# Fitting a minibinder to a bacterial pleckstrin homology domain

The edge of a β-sheet poses a double chemical problem: its backbone groups need hydrogen-bond partners, while the side chains beside them need a surface of matching shape and polarity. Here the sheet belongs to a bacterial pleckstrin homology domain-containing protein from an unclassified Candidatus Epulonipiscium, and the site mixes aromatic, aliphatic and acidic residues. All structures and binding outcomes below are computed predictions, not measurements.

Target sequence: MMNIINGKLKKVENNEFTELLNPLLVDGEGIVATYKAINDGIVFTNRRIIGLDFKGLTGKKIRYTSIPYSKLLFYYIETAGFADFDCELEIWLSLSESIKLNFASGADIGEVGKIIASYSK

Starting 70-residue binder: DRRPFVRFFMSPDALRRLFQMALDALERVDDPEARRRIERLQDEIRNTDDDRVKYRAVRELVRAVREAEQ

Predicted starting complex, target first:
């Protein structure tokens, strides 16, 4: 299991990373949902999941991870109980590689599941 | 409005690939208990409607296959 995002993701406006992402988006690609942690971001488009990693003191070097929905082998979403809304998503890229995303309370994990289902084949 | 829920998704092709890897692992595993565990997990995955149970079984089967490769 591999965590590419440290900390808990909170939903932010879809324009949060526009300047960084516009040069990378292809024709017909739109941002559907955007999530942010302290030094990281996750963006769901209609084609892929894009991870943004803002490592370094300057914040000028950004690592991008692109995960097309066609590359997902399987995924699992589970919420905590009603009184505790922390949520996790585990996405498997192969039988030996997975990515675990943790979402803060307030995140609509059902939305995330619907996005992935809508754009997965 | 944040109700507890569980959603597991696995394509039929991904499931077929996992089951093929499980069959390959059975050729390498000599321990009767380990072989029976792999077979039980395949049956559980085939027969459950419960996403939490199915995901647990898939994760356990992936682990068993990886252990057989070592």
């Amino acid at each position: 299991m591999m965590n590419i995002i440290n900390g808990k993701l909170k939903k932010v406006e879809n324009n949060e990373f526009t300047e960084l992402l516009n040069p990378l988006l292809v024709d017909g690609e739109g941002i559907v949902a955007t999530y942010k942690a302290i030094n990281d971001g996750i963006v769901f488009t209609n084609r892929r999941i894009i991870g943004l990693d803002f490592k370094g003191l300057t914040g000028k070097k950004i690592r991008y991870t692109s995960i097309p929905y066609s590359k997902l082998l399987f995924y699992y979403i589970e919420t905590a109980g009603f009184a505790d809304f922390d949520c996790e998503l585990e996405i498997w890229l192969s039988l030996s590689e997975s990515i675990k995303l943790n979402f803060a309370s307030g995140a609509d994990i059902g939305e995330v599941g619907k996005i992935i289902a809508s754009y997965s084949k | 409005d944040r109700r507890p829920f569980v959603r597991f998704f696995m394509s039929p092709d991904a499931l077929r690939r996992l089951f093929q890897m499980a069959l390959d692992a059975l050729e390498r595993v000599d321990d009767p208990e380990a072989r029976r565990r792999i077979e039980r997990l395949q049956d559980e995955i085939r027969n459950t409607d419960d996403d939490r149970v199915k995901y647990r079984a898939v994760r356990e089967l992936v682990r068993a296959v990886r252990e057989a490769e070592q």

The binder lays a strand alongside target residues 75–79 and brings its first and third helices against the adjoining surface. Each trial makes replacements in the parent, the best binder so far.

## Trial 1

Q: Binder Arg17, in the first helix, grazes target Leu73, and Arg66, in the third, rests on target Ser96. What does Arg17Gln/Arg66Asn do?

A: The variant ranks better and becomes the parent. Gln17 packs against target Leu95, Asn66 only brushes Leu95 and Ser96, and binder Phe5 loses touch with target Ile109. Neutral amides may suit this leucine-rich patch better than charges, though neither replacement can be credited alone.

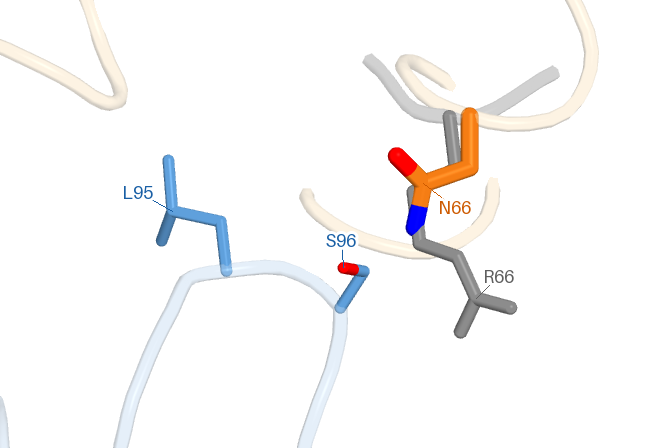
Arg66Asn beside target Leu95 and Ser96, with the old side chain gray, the new one orange and target residues blue. Each close-up shows one of several predicted models, with close polar atoms joined by dashes; the description keeps to bonds found in a majority of the models.

## Trial 2

Q: Binder Tyr55, in the third helix, packs against target Phe74 and Tyr76 and hydrogen-bonds to Glu90 and Trp92. Asn66 brushes target Leu95 and Ser96. How does Tyr55Glu/Asn66Gln fare?

A: By the model, it is far less likely to bind, and no reliable pose emerges. Glu55 is the likelier cause, since it removes a ring and brings negative charge toward target Glu90.

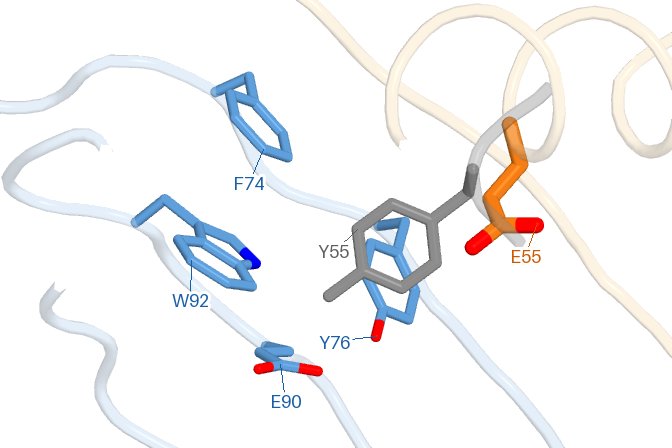
Tyr55Glu with target Phe74, Tyr76, Glu90 and Trp92.

## Trial 3

Q: Binder Val62, in the third helix, touches target Leu95. What follows from Val62Phe?

A: It ranks far worse, and the model cannot place it with confidence. A broad, rigid ring probably does not fit this space.

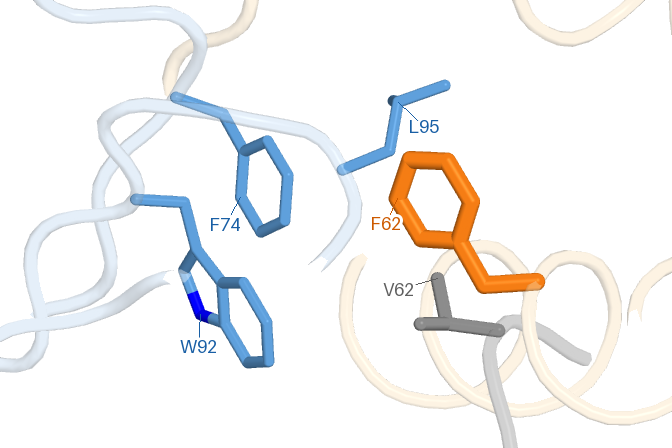
Val62Phe with target Phe74, Trp92 and Leu95.

## Trial 4

Q: In the binder's strand, Phe9 pairs backbones with target Tyr75 and packs against it. Arg52, in the third helix, forms a salt bridge with target Glu78. What about Phe9Ile/Arg52Ile?

A: Binding is far less likely, by the model, and the pose is uncertain. Isoleucine cannot keep the salt bridge, a plausible cause, but Ile9 may also contribute.

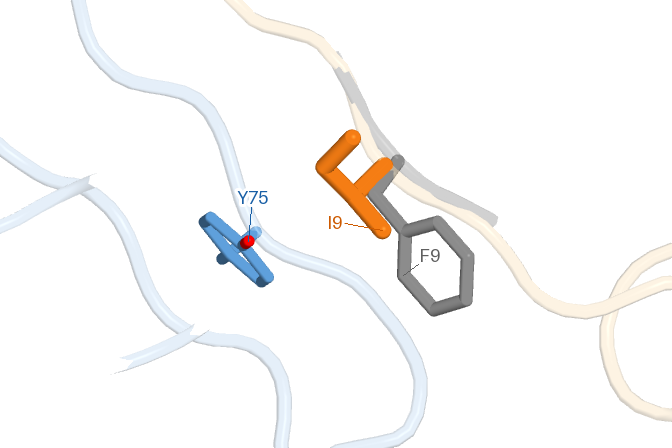
Phe9Ile with target Tyr75.

## Trial 5

Q: Binder Arg2, in the opening loop, has no steady partner, and Asn66 grazes target Leu95 and Ser96. Where does Arg2Tyr/Asn66Tyr rank?

A: It ranks worse. Tyr2 reaches target Phe85, and Tyr66 both packs against and hydrogen-bonds to target Ser96. These added contacts do not explain the decline.

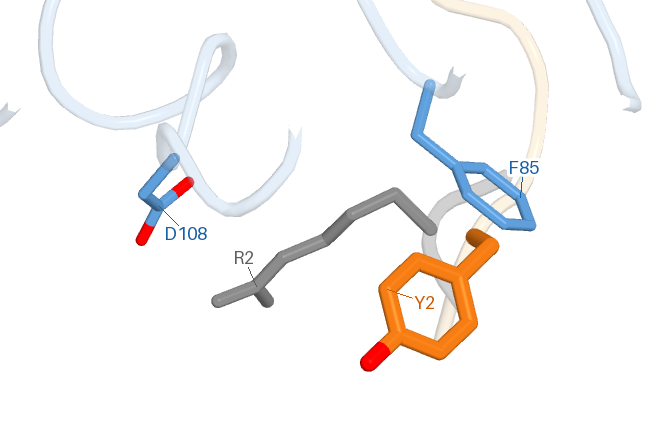
Arg2Tyr with target Phe85 and Asp108.

## Trial 6

Q: Binder Arg59, in the third helix, only skims target Glu90 and Trp92. What is the effect of Arg59Asn?

A: The variant ranks far worse, without a dependable pose. Such light contact hardly accounts for this. Positive charge near target Glu90 may matter, or asparagine may weaken the helix.

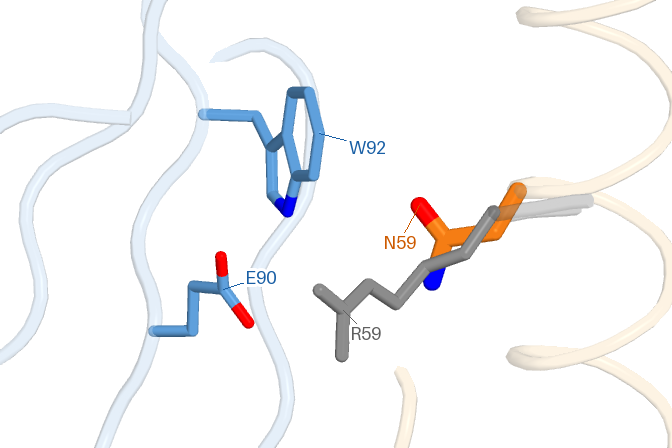
Arg59Asn with target Glu90 and Trp92.

## Trial 7

Q: Binder Arg3, in the opening loop, brushes target Thr79, while Val62 rests on target Leu95. How does Arg3His/Val62Asn compare?

A: The model finds it less likely to bind. His3 has no steady partner. Asn62 still touches target Leu95 and hydrogen-bonds to its backbone, and binder Ser11 gains a backbone bond with target Leu73. An amide may be costly to bury at 62, although the loss of Arg3 could also be responsible.

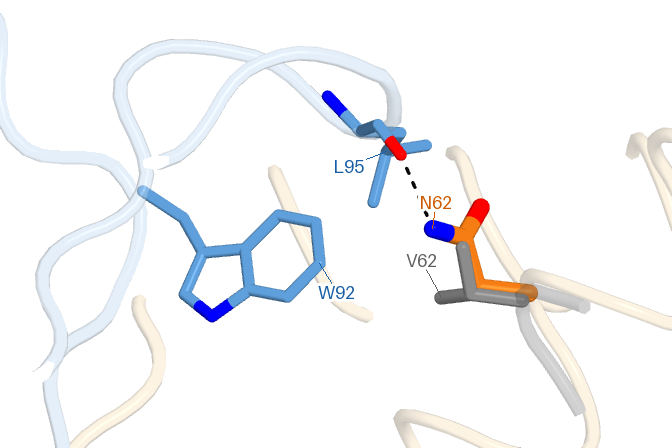
Val62Asn with target Trp92 and Leu95.

## Trial 8

Q: Binder Phe9 meets target Tyr75 through both ring and backbone. What happens with Phe9Gly?

A: It ranks about the same, so the parent stays. Gly9 keeps the backbone bond, and binder Arg7 now lies against target Tyr75, perhaps standing in for the ring. That makes ring loss an unlikely explanation for trial 4.

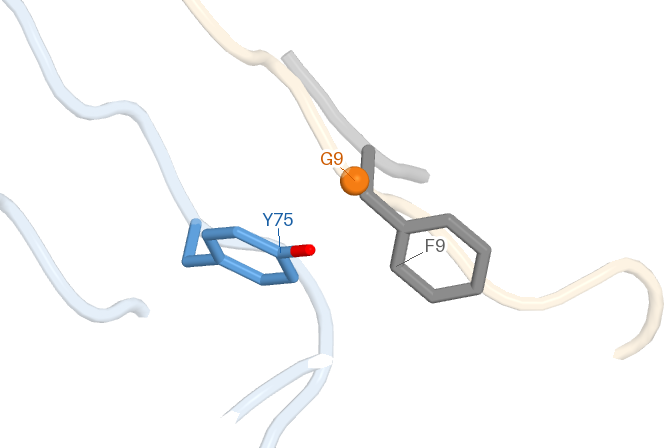
Phe9Gly with target Tyr75.

## Trial 9

Q: Binder Phe5, in the strand, packs against target Ile77 and Thr79 and hydrogen-bonds to Thr79 through its backbone. Tyr55 contacts target Phe74, Tyr76, Glu90 and Trp92. What does Phe5Gln/Tyr55Trp do?

A: It ranks far worse, with no trustworthy pose. Gln5 gives up nonpolar packing, while Trp55 adds bulk and lacks tyrosine's hydroxyl. Either could be the cause.

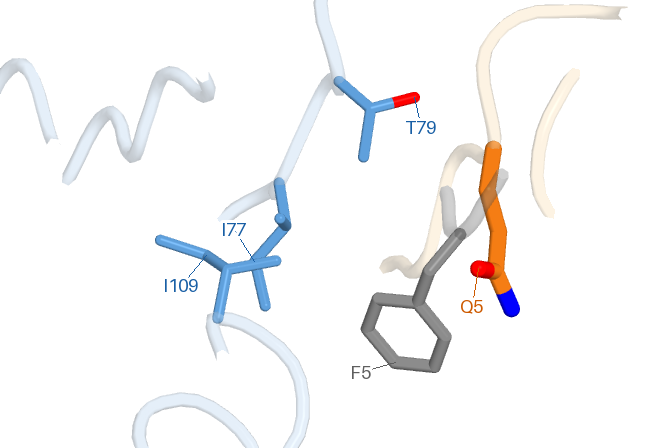
Phe5Gln with target Ile77, Thr79 and Ile109.

## Trial 10

Q: Binder Ala14, in the first helix, sits against target Leu73. How does Ala14Gly fare?

A: This variant is more likely to bind, by the model, and is the new parent. Gly14 only grazes target Leu73 and Phe74, but binder Ser11 gains hydrogen bonds to the Leu73 backbone, and binder Leu18 reaches Phe74. Tyr55 leaves target Phe74, and Val62 shifts from target Leu95 to Trp92. Removing the methyl probably lets the binder settle closer and extend its backbone pairing.

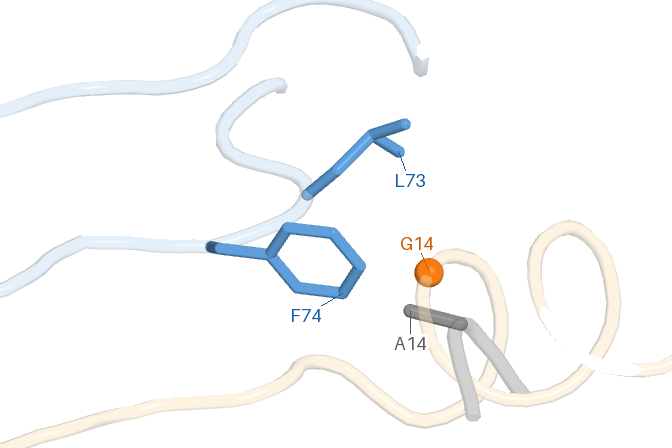
Ala14Gly with target Leu73 and Phe74.

## Trial 11

Q: Binder Phe8, in the strand, lies against target Phe74 and Tyr76, and Val62 against target Trp92. What comes of Phe8Leu/Val62Gly?

A: The pair ranks far worse and yields no clear pose. Both replacements shrink nonpolar side chains, and glycine may also loosen the third helix.

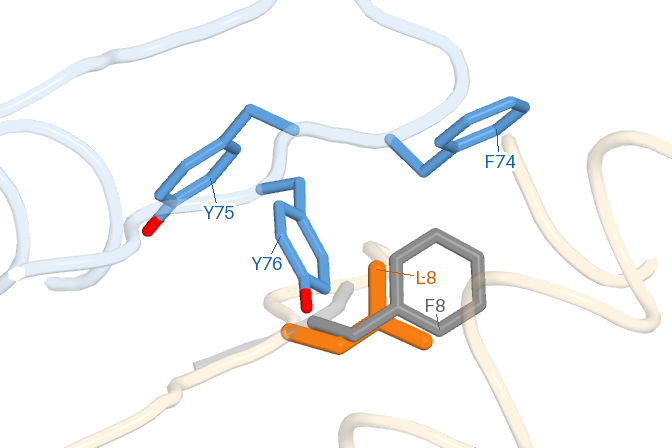
Phe8Leu with target Phe74, Tyr75 and Tyr76.

## Trial 12

Q: Binder Leu18, in the first helix, packs against target Phe74 and Leu95. What about Leu18Tyr?

A: By the model, binding is far less likely, with no settled pose. Tyrosine's larger ring and polar tip probably fit poorly in this nonpolar spot.

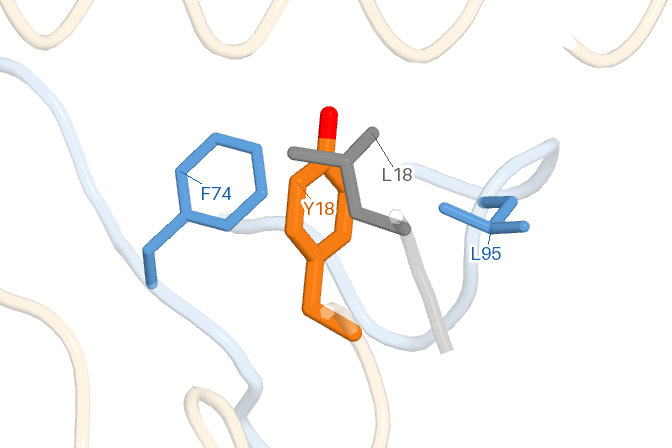
Leu18Tyr with target Phe74 and Leu95.

## Trial 13

Q: Binder Phe8 still touches target Phe74 and Tyr76, and Val62 target Trp92. Where does Phe8Leu/Val62Arg rank?

A: It ranks about level with the parent, which is kept. Leu8 retains only target Tyr76. Arg62 lies against target Trp92 and hydrogen-bonds to the Leu95 backbone, and binder Val58 also reaches Trp92. Arginine's flexible stem apparently packs where glycine cannot. The comparison points to Gly62 in trial 11, though Arg62 could be masking a cost of Leu8.

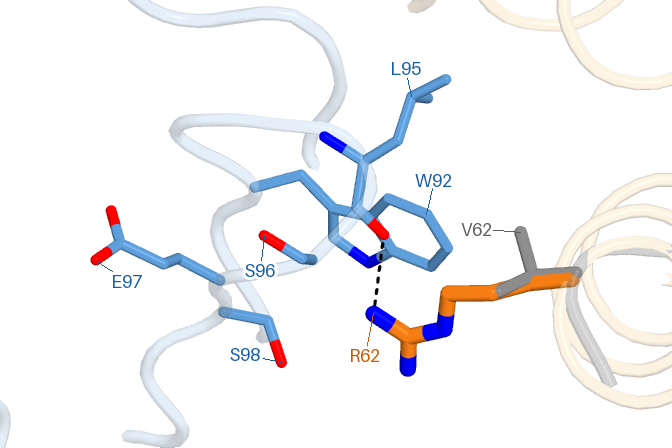
Val62Arg with target Trp92, Leu95, Ser96, Glu97 and Ser98.

## Trial 14

Q: Binder Asp1, at the chain's start, has no steady contact, while Gln17 packs against target Leu73 and Leu95. What does Asp1Asn/Gln17Tyr do?

A: It ranks far worse, and its placement is unreliable. Crowding by Tyr17 is the likelier cause, since only that position has steady target partners.

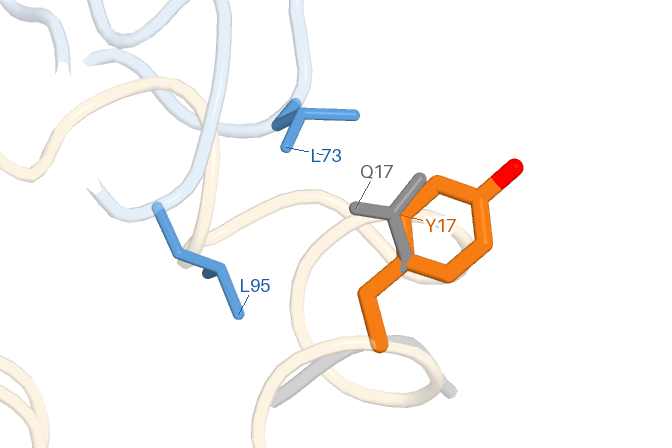
Gln17Tyr, laid onto the parent's pose, with target Leu73 and Leu95.

## Trial 15

Q: Binder Arg7, in the strand, pairs backbones with target Ile77. Asp13, in the first helix, grazes target Leu73. How does Arg7Pro/Asp13Thr fare?

A: The model rates it far less likely to bind and finds no convincing pose. Proline lacks a backbone NH and probably breaks the strand pairing, although Thr13 is not tested alone.

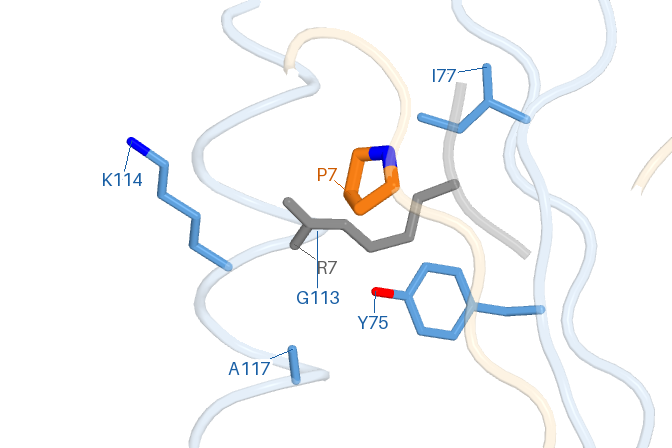
Arg7Pro with target Tyr75, Ile77, Gly113, Lys114 and Ala117.

## Trial 16

Q: Binder Phe9 packs against and pairs with target Tyr75, and Val62 touches target Trp92. What follows from Phe9Gly/Val62Ile?

A: The variant ranks better and takes over as parent. Gly9 keeps its backbone bond, Ile62 packs against target Trp92, and binder Leu18 leaves target Leu95. Isoleucine's extra carbon may fill the space more snugly. Phe9Gly alone made little difference in trial 8, which hints at Ile62, but that was a different parent.

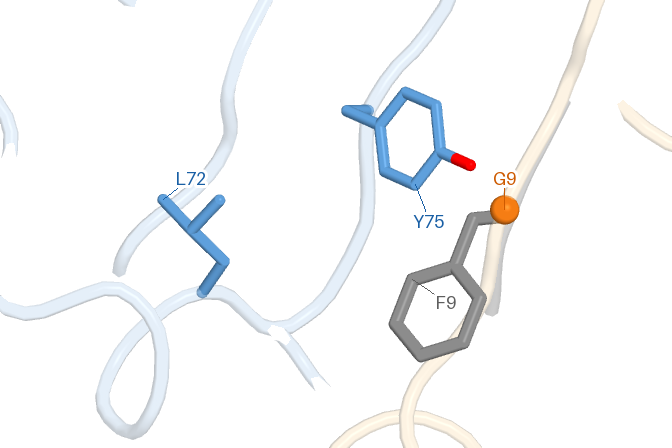
Phe9Gly with target Leu72 and Tyr75.

## Trial 17

Q: Binder Asp13 brushes target Leu73. What is the effect of Asp13Glu?

A: The ranking is essentially unchanged, and the parent stands. Glu13 has the same charge and the same glancing contact, so the extra length seems to matter little.

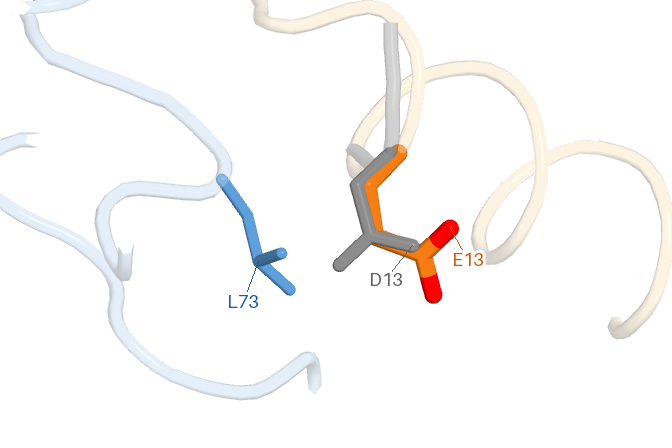
Asp13Glu with target Leu73.

## What this target wants

The best design is the one from trial 16, carrying Phe9Gly/Ala14Gly/Arg17Gln/Val62Ile/Arg66Asn. It ranks far better than the start, and its interface is predicted with confidence.

Final binder: DRRPFVRFGMSPDGLRQLFQMALDALERVDDPEARRRIERLQDEIRNTDDDRVKYRAVRELIRAVNEAEQ

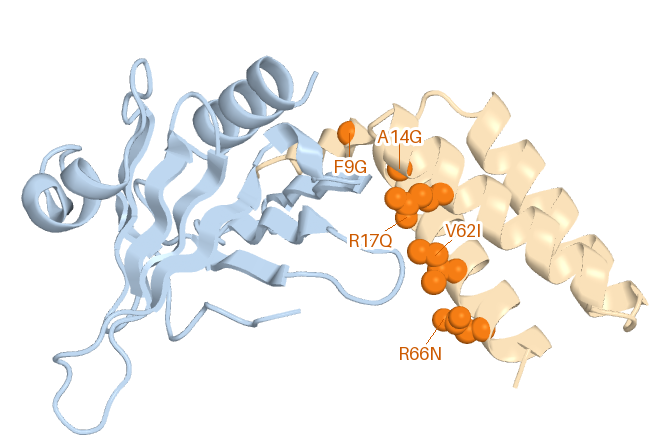
The final complex, with the target pale blue, the binder pale orange and side chains that differ from the start as orange spheres.

The predictions favor an unbroken strand in which binder positions 5, 7, 9 and 11 pair backbones with target Thr79, Ile77, Tyr75 and Leu73. Position 9 needs no side chain, and glycine at 14 seems to help the pairing extend.

Nonpolar packing surrounds this strand. Binder Phe5 covers target Ile77 and Thr79, Val6 and Phe8 meet target Tyr76, and Phe8, Met10, Leu18 and Val58 gather around target Phe74. Binder Met21 rests on target Leu95. The best design uses isoleucine at 62 against target Trp92, and neutral amides at 17 and 66.

Near the target's acidic residues, the predictions favor keeping binder Arg52 by Glu78, Arg59 near Glu90, and Tyr55 hydrogen-bonded to Glu90 and Trp92. Of these three, only Arg59 is tested alone.

They disfavor aromatic rings at 18 and 62 and, on evidence from paired replacements, tyrosine at 17, glycine or asparagine at 62, and proline in the strand. Added contacts alone do not make predicted binding more likely.